# Engineering a nanobody against 6-carboxy-5,6,7,8-tetrahydropterin synthase

The target is bacterial 6-carboxy-5,6,7,8-tetrahydropterin synthase.

Target sequence: MFEIYINHKFEAAHFLPGHKGKCANLHGHTWRVELTIRSESLNDGMVTDFIEVKEALNEVLPDHTLLNDIIPNPTAENLSVYFYKLLKERVSGLVKVIVWESANLGAAFFEG

Starting nanobody, numbered sequentially rather than by an antibody scheme: QVQLQESGGGLVQPGGSLRLSCAASGFTLDLYTMSWVRQAPGEGREWVSYITGEPGKTYYADSVKGRFTIARDNVKNTLYLLMDSLKSDDTAVYYCARPRNPAYKGHNLSEMAVWGQGTQVTVSS

All structures and binding outcomes here are computed predictions, with no laboratory measurements behind them.

## The three CDR loops

The first variant, L31I + Y32K + G53V + N101E, seems to diminish predicted affinity greatly. In the starting nanobody, Leu31 and Tyr32 rest against target Leu86, Tyr32 hydrogen-bonds to target Arg90, and Asn101 bonds to the backbone of target Glu59 and Leu61. The variant has no reliable pose, although its new lysine and glutamate could each face a like charge. The starting design remains the template, the best design so far and the basis for the next variant.

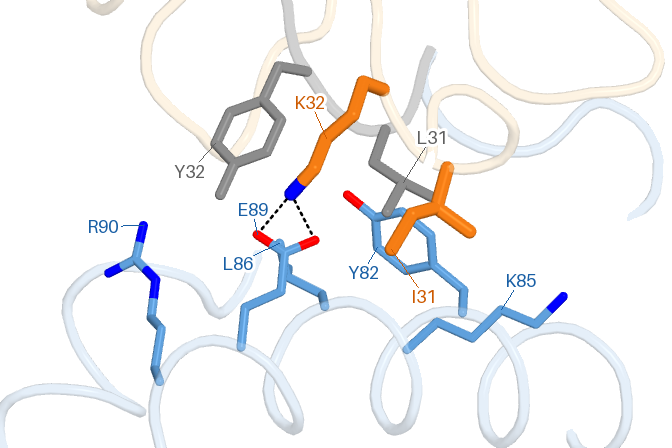
L31I and Y32K near target Tyr82, Lys85, Leu86, Glu89 and Arg90, with old side chains gray, new ones orange and target residues blue. Throughout, dashed lines are the polar contacts of just the one model drawn; some don't hold up in repeat predictions, and the text doesn't count them.

In terms of predicted binding, N101Q is neither a gain nor a loss. The longer amide keeps the hydrogen bond to the target backbone at Leu61 but not at Glu59. Elsewhere, binder Thr28 gains bonds to target Glu89 while CDR2 loses contacts, changes that may offset each other. The template keeps Asn101.

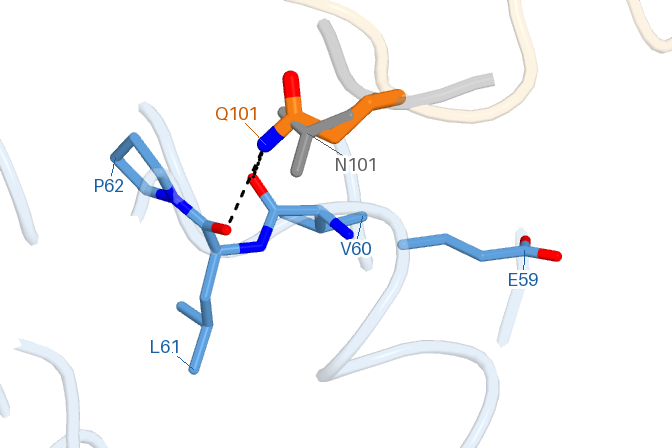
N101Q beside target Glu59, Val60, Leu61 and Pro62.

Under G53A + K57R + R98T + K105R, the interface is expected to weaken. The template's Lys57 and Lys105 form salt bridges with target Asp69, and its Gly53 grazes target Asp69 and Ile70. Arginine preserves charge but changes shape, and alanine adds bulk. With no dependable pose, no single mutation can be blamed, and the set is dropped.

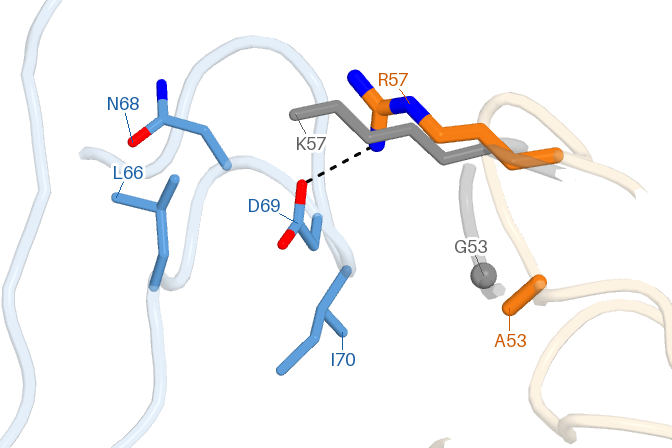
K57R and G53A near target Leu66, Asn68, Asp69 and Ile70.

Following L31I + E54H + R98S, the complex shows severely impaired binding in the prediction, and the template stands. Binder Glu54 originally makes backbone hydrogen bonds with target Ile70 and Ile71. Removing binder Arg98 might ease repulsion from target Arg90, but any such benefit is outweighed, and the pose is too uncertain to show how.

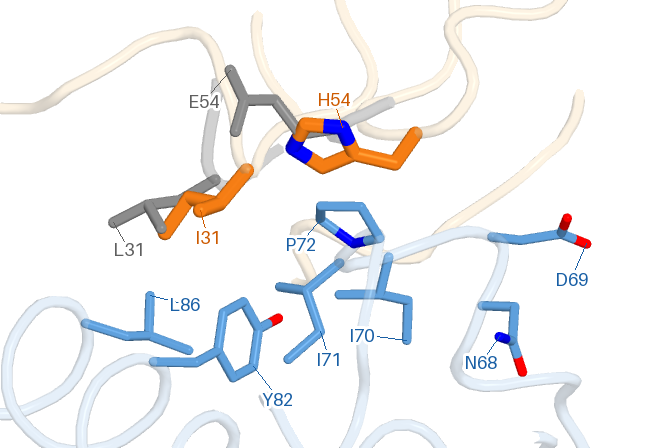
E54H and L31I near target Ile70, Ile71, Pro72, Tyr82 and Leu86.

K57N + A103G + H107Y seems to reduce predicted affinity sharply and is set aside. It removes the charge that pairs with target Asp69 and the methyl group that lies against target Pro62 and Ile70; binder His107 has no lasting contact to lose. Either loss could matter, but the variant cannot be placed reliably.

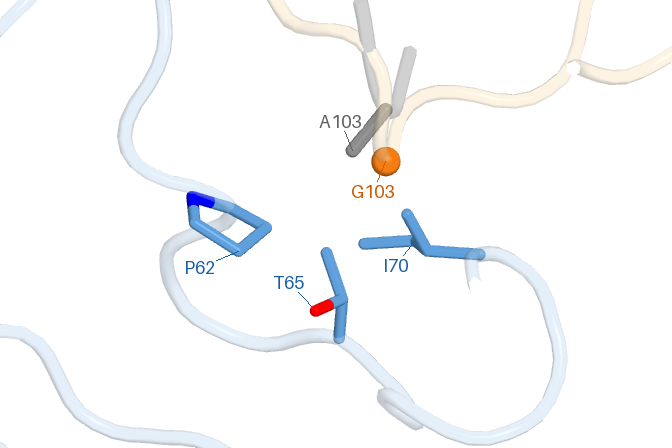
A103G beside target Pro62, Thr65 and Ile70.

For modelled binding, R100E is a large step backward from the template. Binder Arg100 lies against target Glu59, so reversing its charge may bring two acids together. Without a trustworthy pose, this is only an inference about the present background. The variant is not adopted.

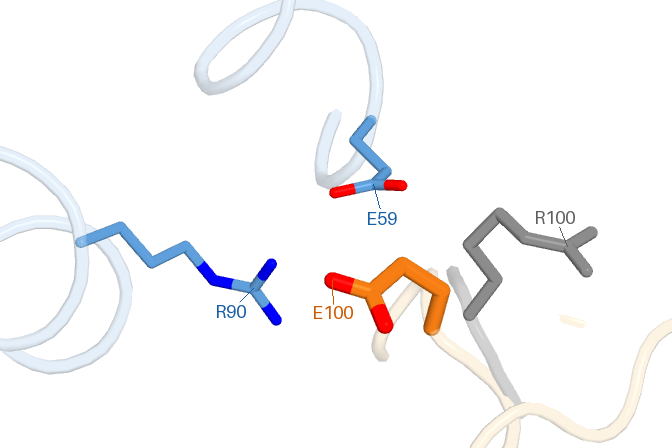
R100E laid onto the template's pose, with target Glu59 and Arg90.

## CDR2 and CDR3 on the target's nonpolar surface

Under P55L + R100E + E111K, the interface is predicted to become stronger, and this variant becomes the template. Where binder Pro55 meets only target Pro72, Leu55 extends along target Asp69, Ile70, Ile71 and Pro72. Binder Glu100 merely brushes target Glu59, binder Lys111 makes no steady contact, and binder Thr28 gains hydrogen bonds to target Glu89.

Since R100E alone is unfavorable, one or both of its companions evidently changes the balance. The leucine's wider coverage is a plausible cause, but this variant does not isolate it.

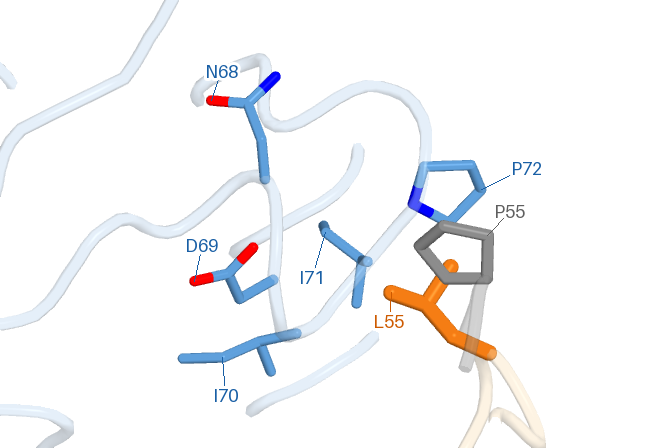
P55L along target Asn68, Asp69, Ile70, Ile71 and Pro72.

Following L31Y + Y32A + N101R + A103R, predicted binding is greatly impaired, and the template is retained. Alanine removes the ring that meets target Leu86 and Arg90, while two long arginines replace compact CDR3 residues lying close to the target. Lost packing and crowding are both possible, though no credible pose emerges.

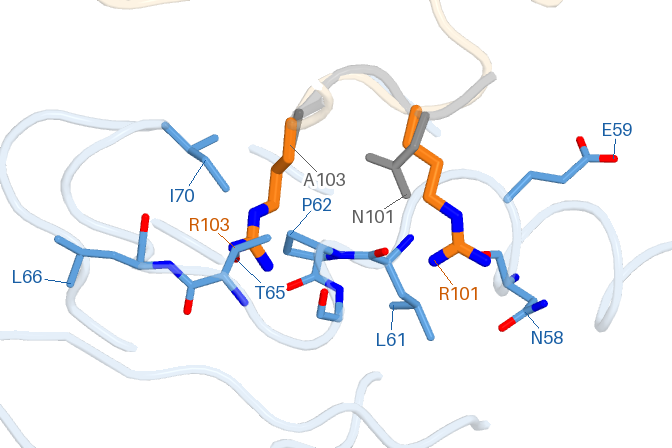
A103R and N101R laid onto the template's pose, near target Glu59, Leu61, Pro62, Thr65 and Ile70.

E54L seems to enhance predicted affinity and is carried forward. In the template, Glu54 touches target Ile71 and forms a salt bridge with target Lys85. Leucine gives up that bridge but packs against both Ile71 and Tyr82 of the target, suggesting that covering this nonpolar patch is worth more than the ion pair. Binder Glu100 also gains a backbone hydrogen bond to target Arg90 and settles against target Glu59, despite the like charge of the two acids.

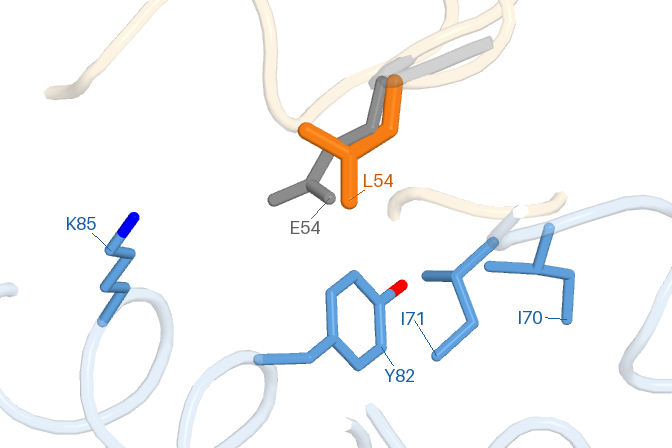
E54L among target Ile70, Ile71, Tyr82 and Lys85.

## CDR1 and the edge of the interface

In terms of computed binding, T28S + Y32F + E100A + N101S is a major step backward and is discarded. Binder Ser28 loses hold of target Glu89. Binder Phe32 still meets target Leu86 but lacks the hydroxyl that bonds to target Arg90. In CDR3, Ala100 loses the salt bridge and backbone bond to that same arginine, and Ser101 no longer bonds to the target backbone. These polar links appear important collectively, though their shares cannot be separated.

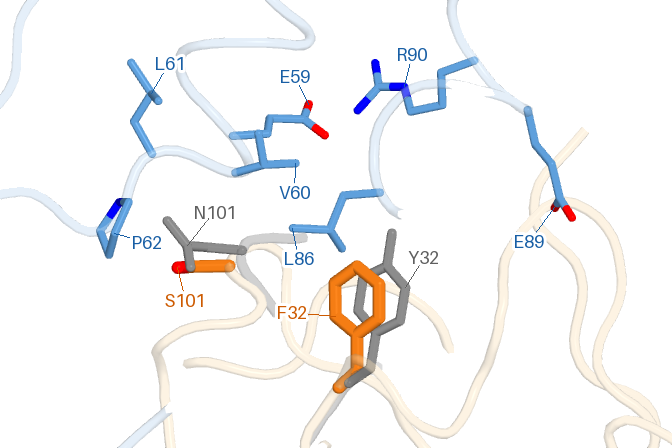
N101S and Y32F near target Glu59, Val60, Leu61, Leu86 and Arg90.

Under D30E + T33P + T58I + Y104S, the interface is expected to strengthen, and all four mutations enter the template. None of these positions contacts the target steadily before or after, although binder Ala103 regains its packing against target Pro62. Proline may help set the shape of CDR1, but the contacts do not readily explain the gain.

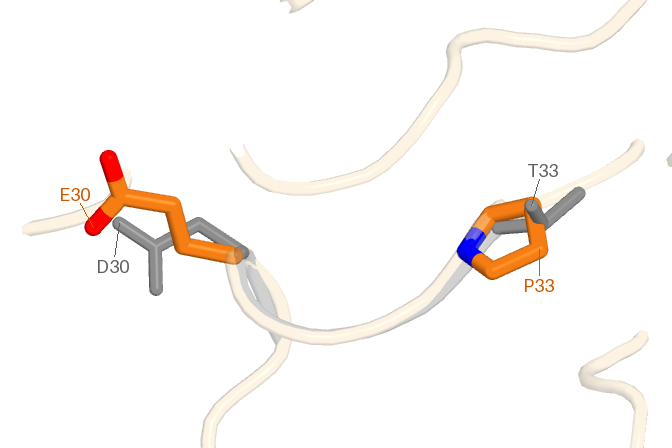
D30E and T33P, with no target residue close enough to be drawn.

Following T28S, the modelled complex shows impaired binding, so the template keeps Thr28. Serine preserves both the backbone and side-chain hydrogen bonds to target Glu89, leaving the loss unexplained by contacts. Threonine's extra methyl group may help hold the hydroxyl in position.

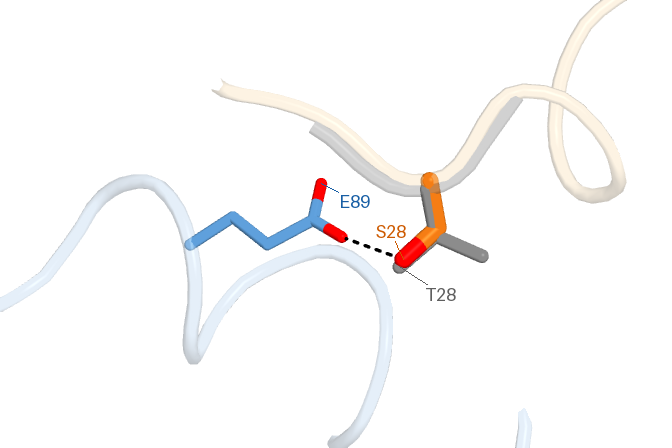
T28S beside target Glu89.

## Side chains facing target Val60, Ile71 and Arg90

L54F seems to diminish predicted affinity, and the template keeps Leu54. Phenylalanine touches the same target residues, Ile71 and Tyr82, so no lost partner accounts for the result. Its larger, flat ring may fit the patch less well than a branched chain does.

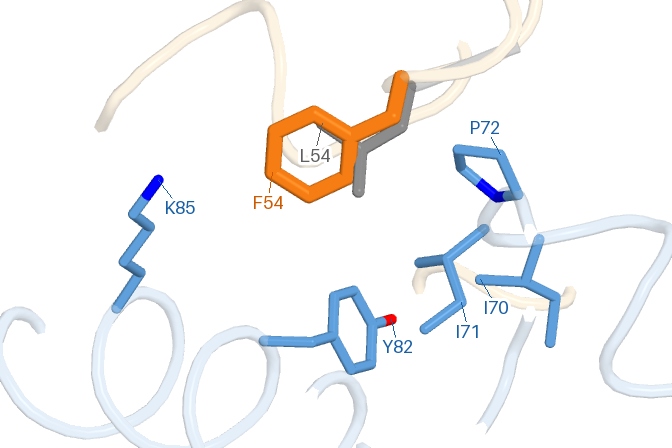
L54F among target Ile70, Ile71, Pro72, Tyr82 and Lys85.

For predicted binding, P102A is a large step backward and is not kept. Binder Pro102 spans target Val60 and Leu86, whereas alanine reaches only the latter. A new contact between binder Leu31 and target Tyr82 does not compensate. Proline probably both fills this space and, by restricting the backbone, steadies CDR3.

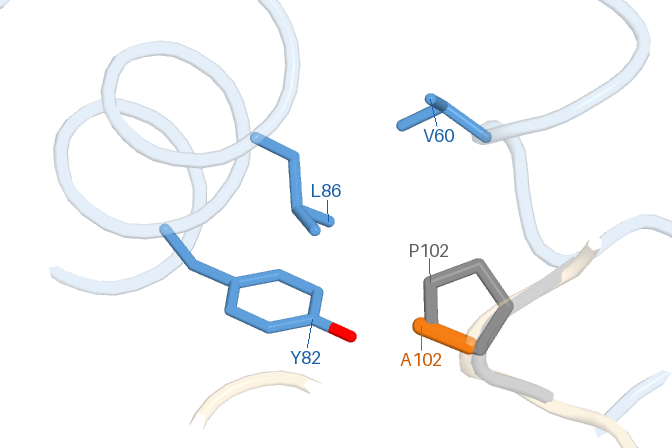
P102A near target Val60, Tyr82 and Leu86.

Under Y32R + L54H + L55V + E100S, the interface is predicted to become much weaker, and the template stands. Binder Arg32 puts a positive charge beside target Arg90 in place of a hydrogen bond, just as binder Ser100 gives up the salt bridge there. In CDR2, His54 brings a more polar ring to target Ile71 and Tyr82, and Val55 loses touch with target Asp69. Poor charge matching around the target arginine is one likely contributor.

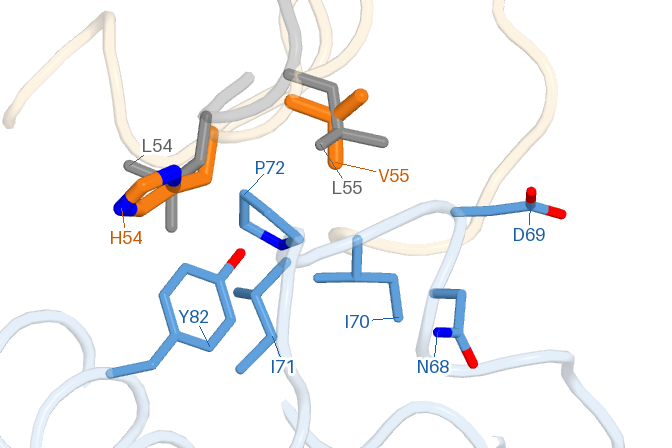
L55V and L54H near target Asp69, Ile70, Ile71, Pro72 and Tyr82.

Following T28S + E100Q + P102L, computed binding is severely impaired, and the set is dropped. Binder Leu102 reaches target Tyr82 as well as Val60 and Leu86. However, binder Gln100 and Tyr32 lose their bonds to target Arg90, and binder Asn101 loses its packing on target Glu59 and Val60. Leucine may displace its neighbors, but the missing charge and T28S, unfavorable alone, could also contribute.

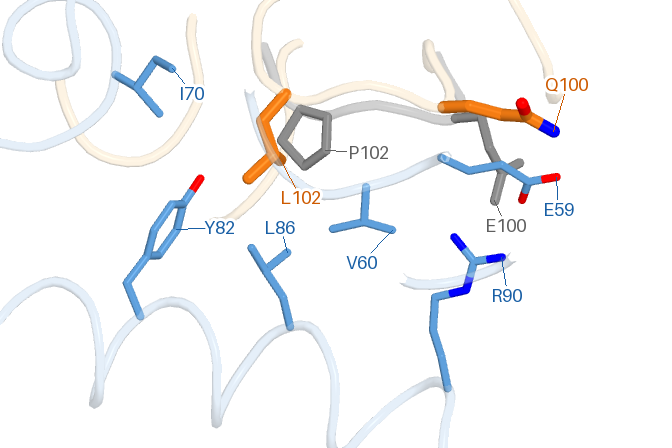
P102L and E100Q near target Glu59, Val60, Tyr82, Leu86 and Arg90.

E100D seems to lower predicted affinity, so the template keeps Glu100. Aspartate retains the backbone bond to target Arg90 but loses the salt bridge. It also stops packing against target Glu59 while remaining near its negative charge. One methylene shorter, it apparently bears the repulsion without reaching the compensating partner.

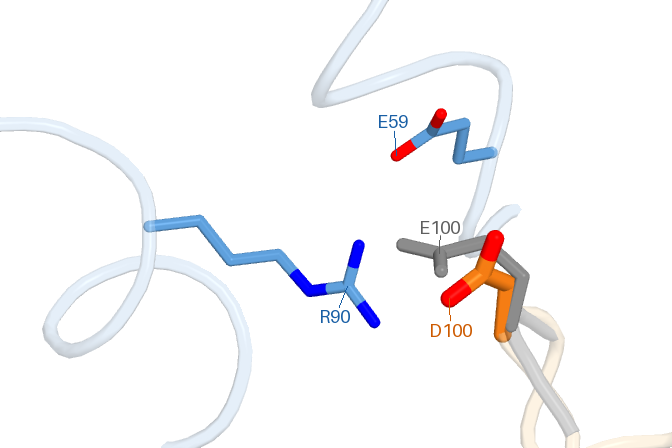
E100D with target Glu59 and Arg90.

In terms of predicted binding, L55V is neither a gain nor a loss relative to the template. Valine covers the same target stretch from Asp69 to Pro72, suggesting that either branched aliphatic residue suffices. The template retains Leu55.

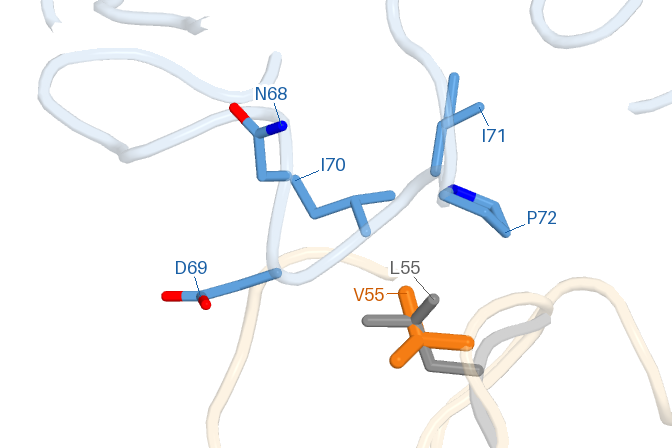
L55V along target Asn68, Asp69, Ile70, Ile71 and Pro72.

## The whole interface

The best design carries D30E + T33P + E54L + P55L + T58I + R100E + Y104S + E111K. Its interface is modelled with confidence, and it is predicted to bind far better than the starting nanobody.

Final sequence: QVQLQESGGGLVQPGGSLRLSCAASGFTLELYPMSWVRQAPGEGREWVSYITGLLGKIYYADSVKGRFTIARDNVKNTLYLLMDSLKSDDTAVYYCARPENPASKGHNLSKMAVWGQGTQVTVSS

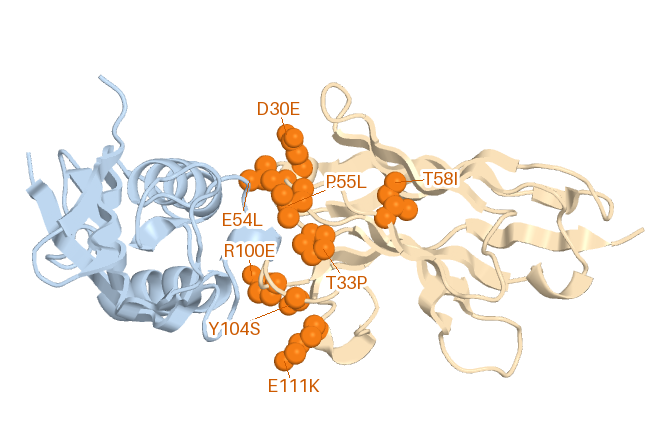
The final complex, with the target pale blue, the binder pale orange and side chains that differ from the start as orange spheres.

Against this target, the predictions favor well-fitted nonpolar side chains supported by specific polar links. In CDR2, they favor leucine at position 54 against target Ile71 and Tyr82, and leucine or valine at 55 along target Asp69 to Pro72. In CDR3, they favor Pro102 across target Val60 and Leu86, and Glu100 reaching target Arg90, although that glutamate is unfavorable when introduced alone into the starting design. In CDR1, Thr28 is preferred opposite target Glu89.

Support for the binder's Leu31 and Tyr32 on target Leu86, and its small Ala103 on target Pro62 and Ile70, is less direct, since they change only in combinations. Binder position 101 accepts either amide, asparagine or glutamine, for bonding to the target backbone, at least in the starting design.

The predictions disfavor shortening the binder's Thr28, Glu100 or Pro102 and placing phenylalanine at 54. More tentatively, they disfavor a positive charge at 32 and bulky residues at 101 to 103.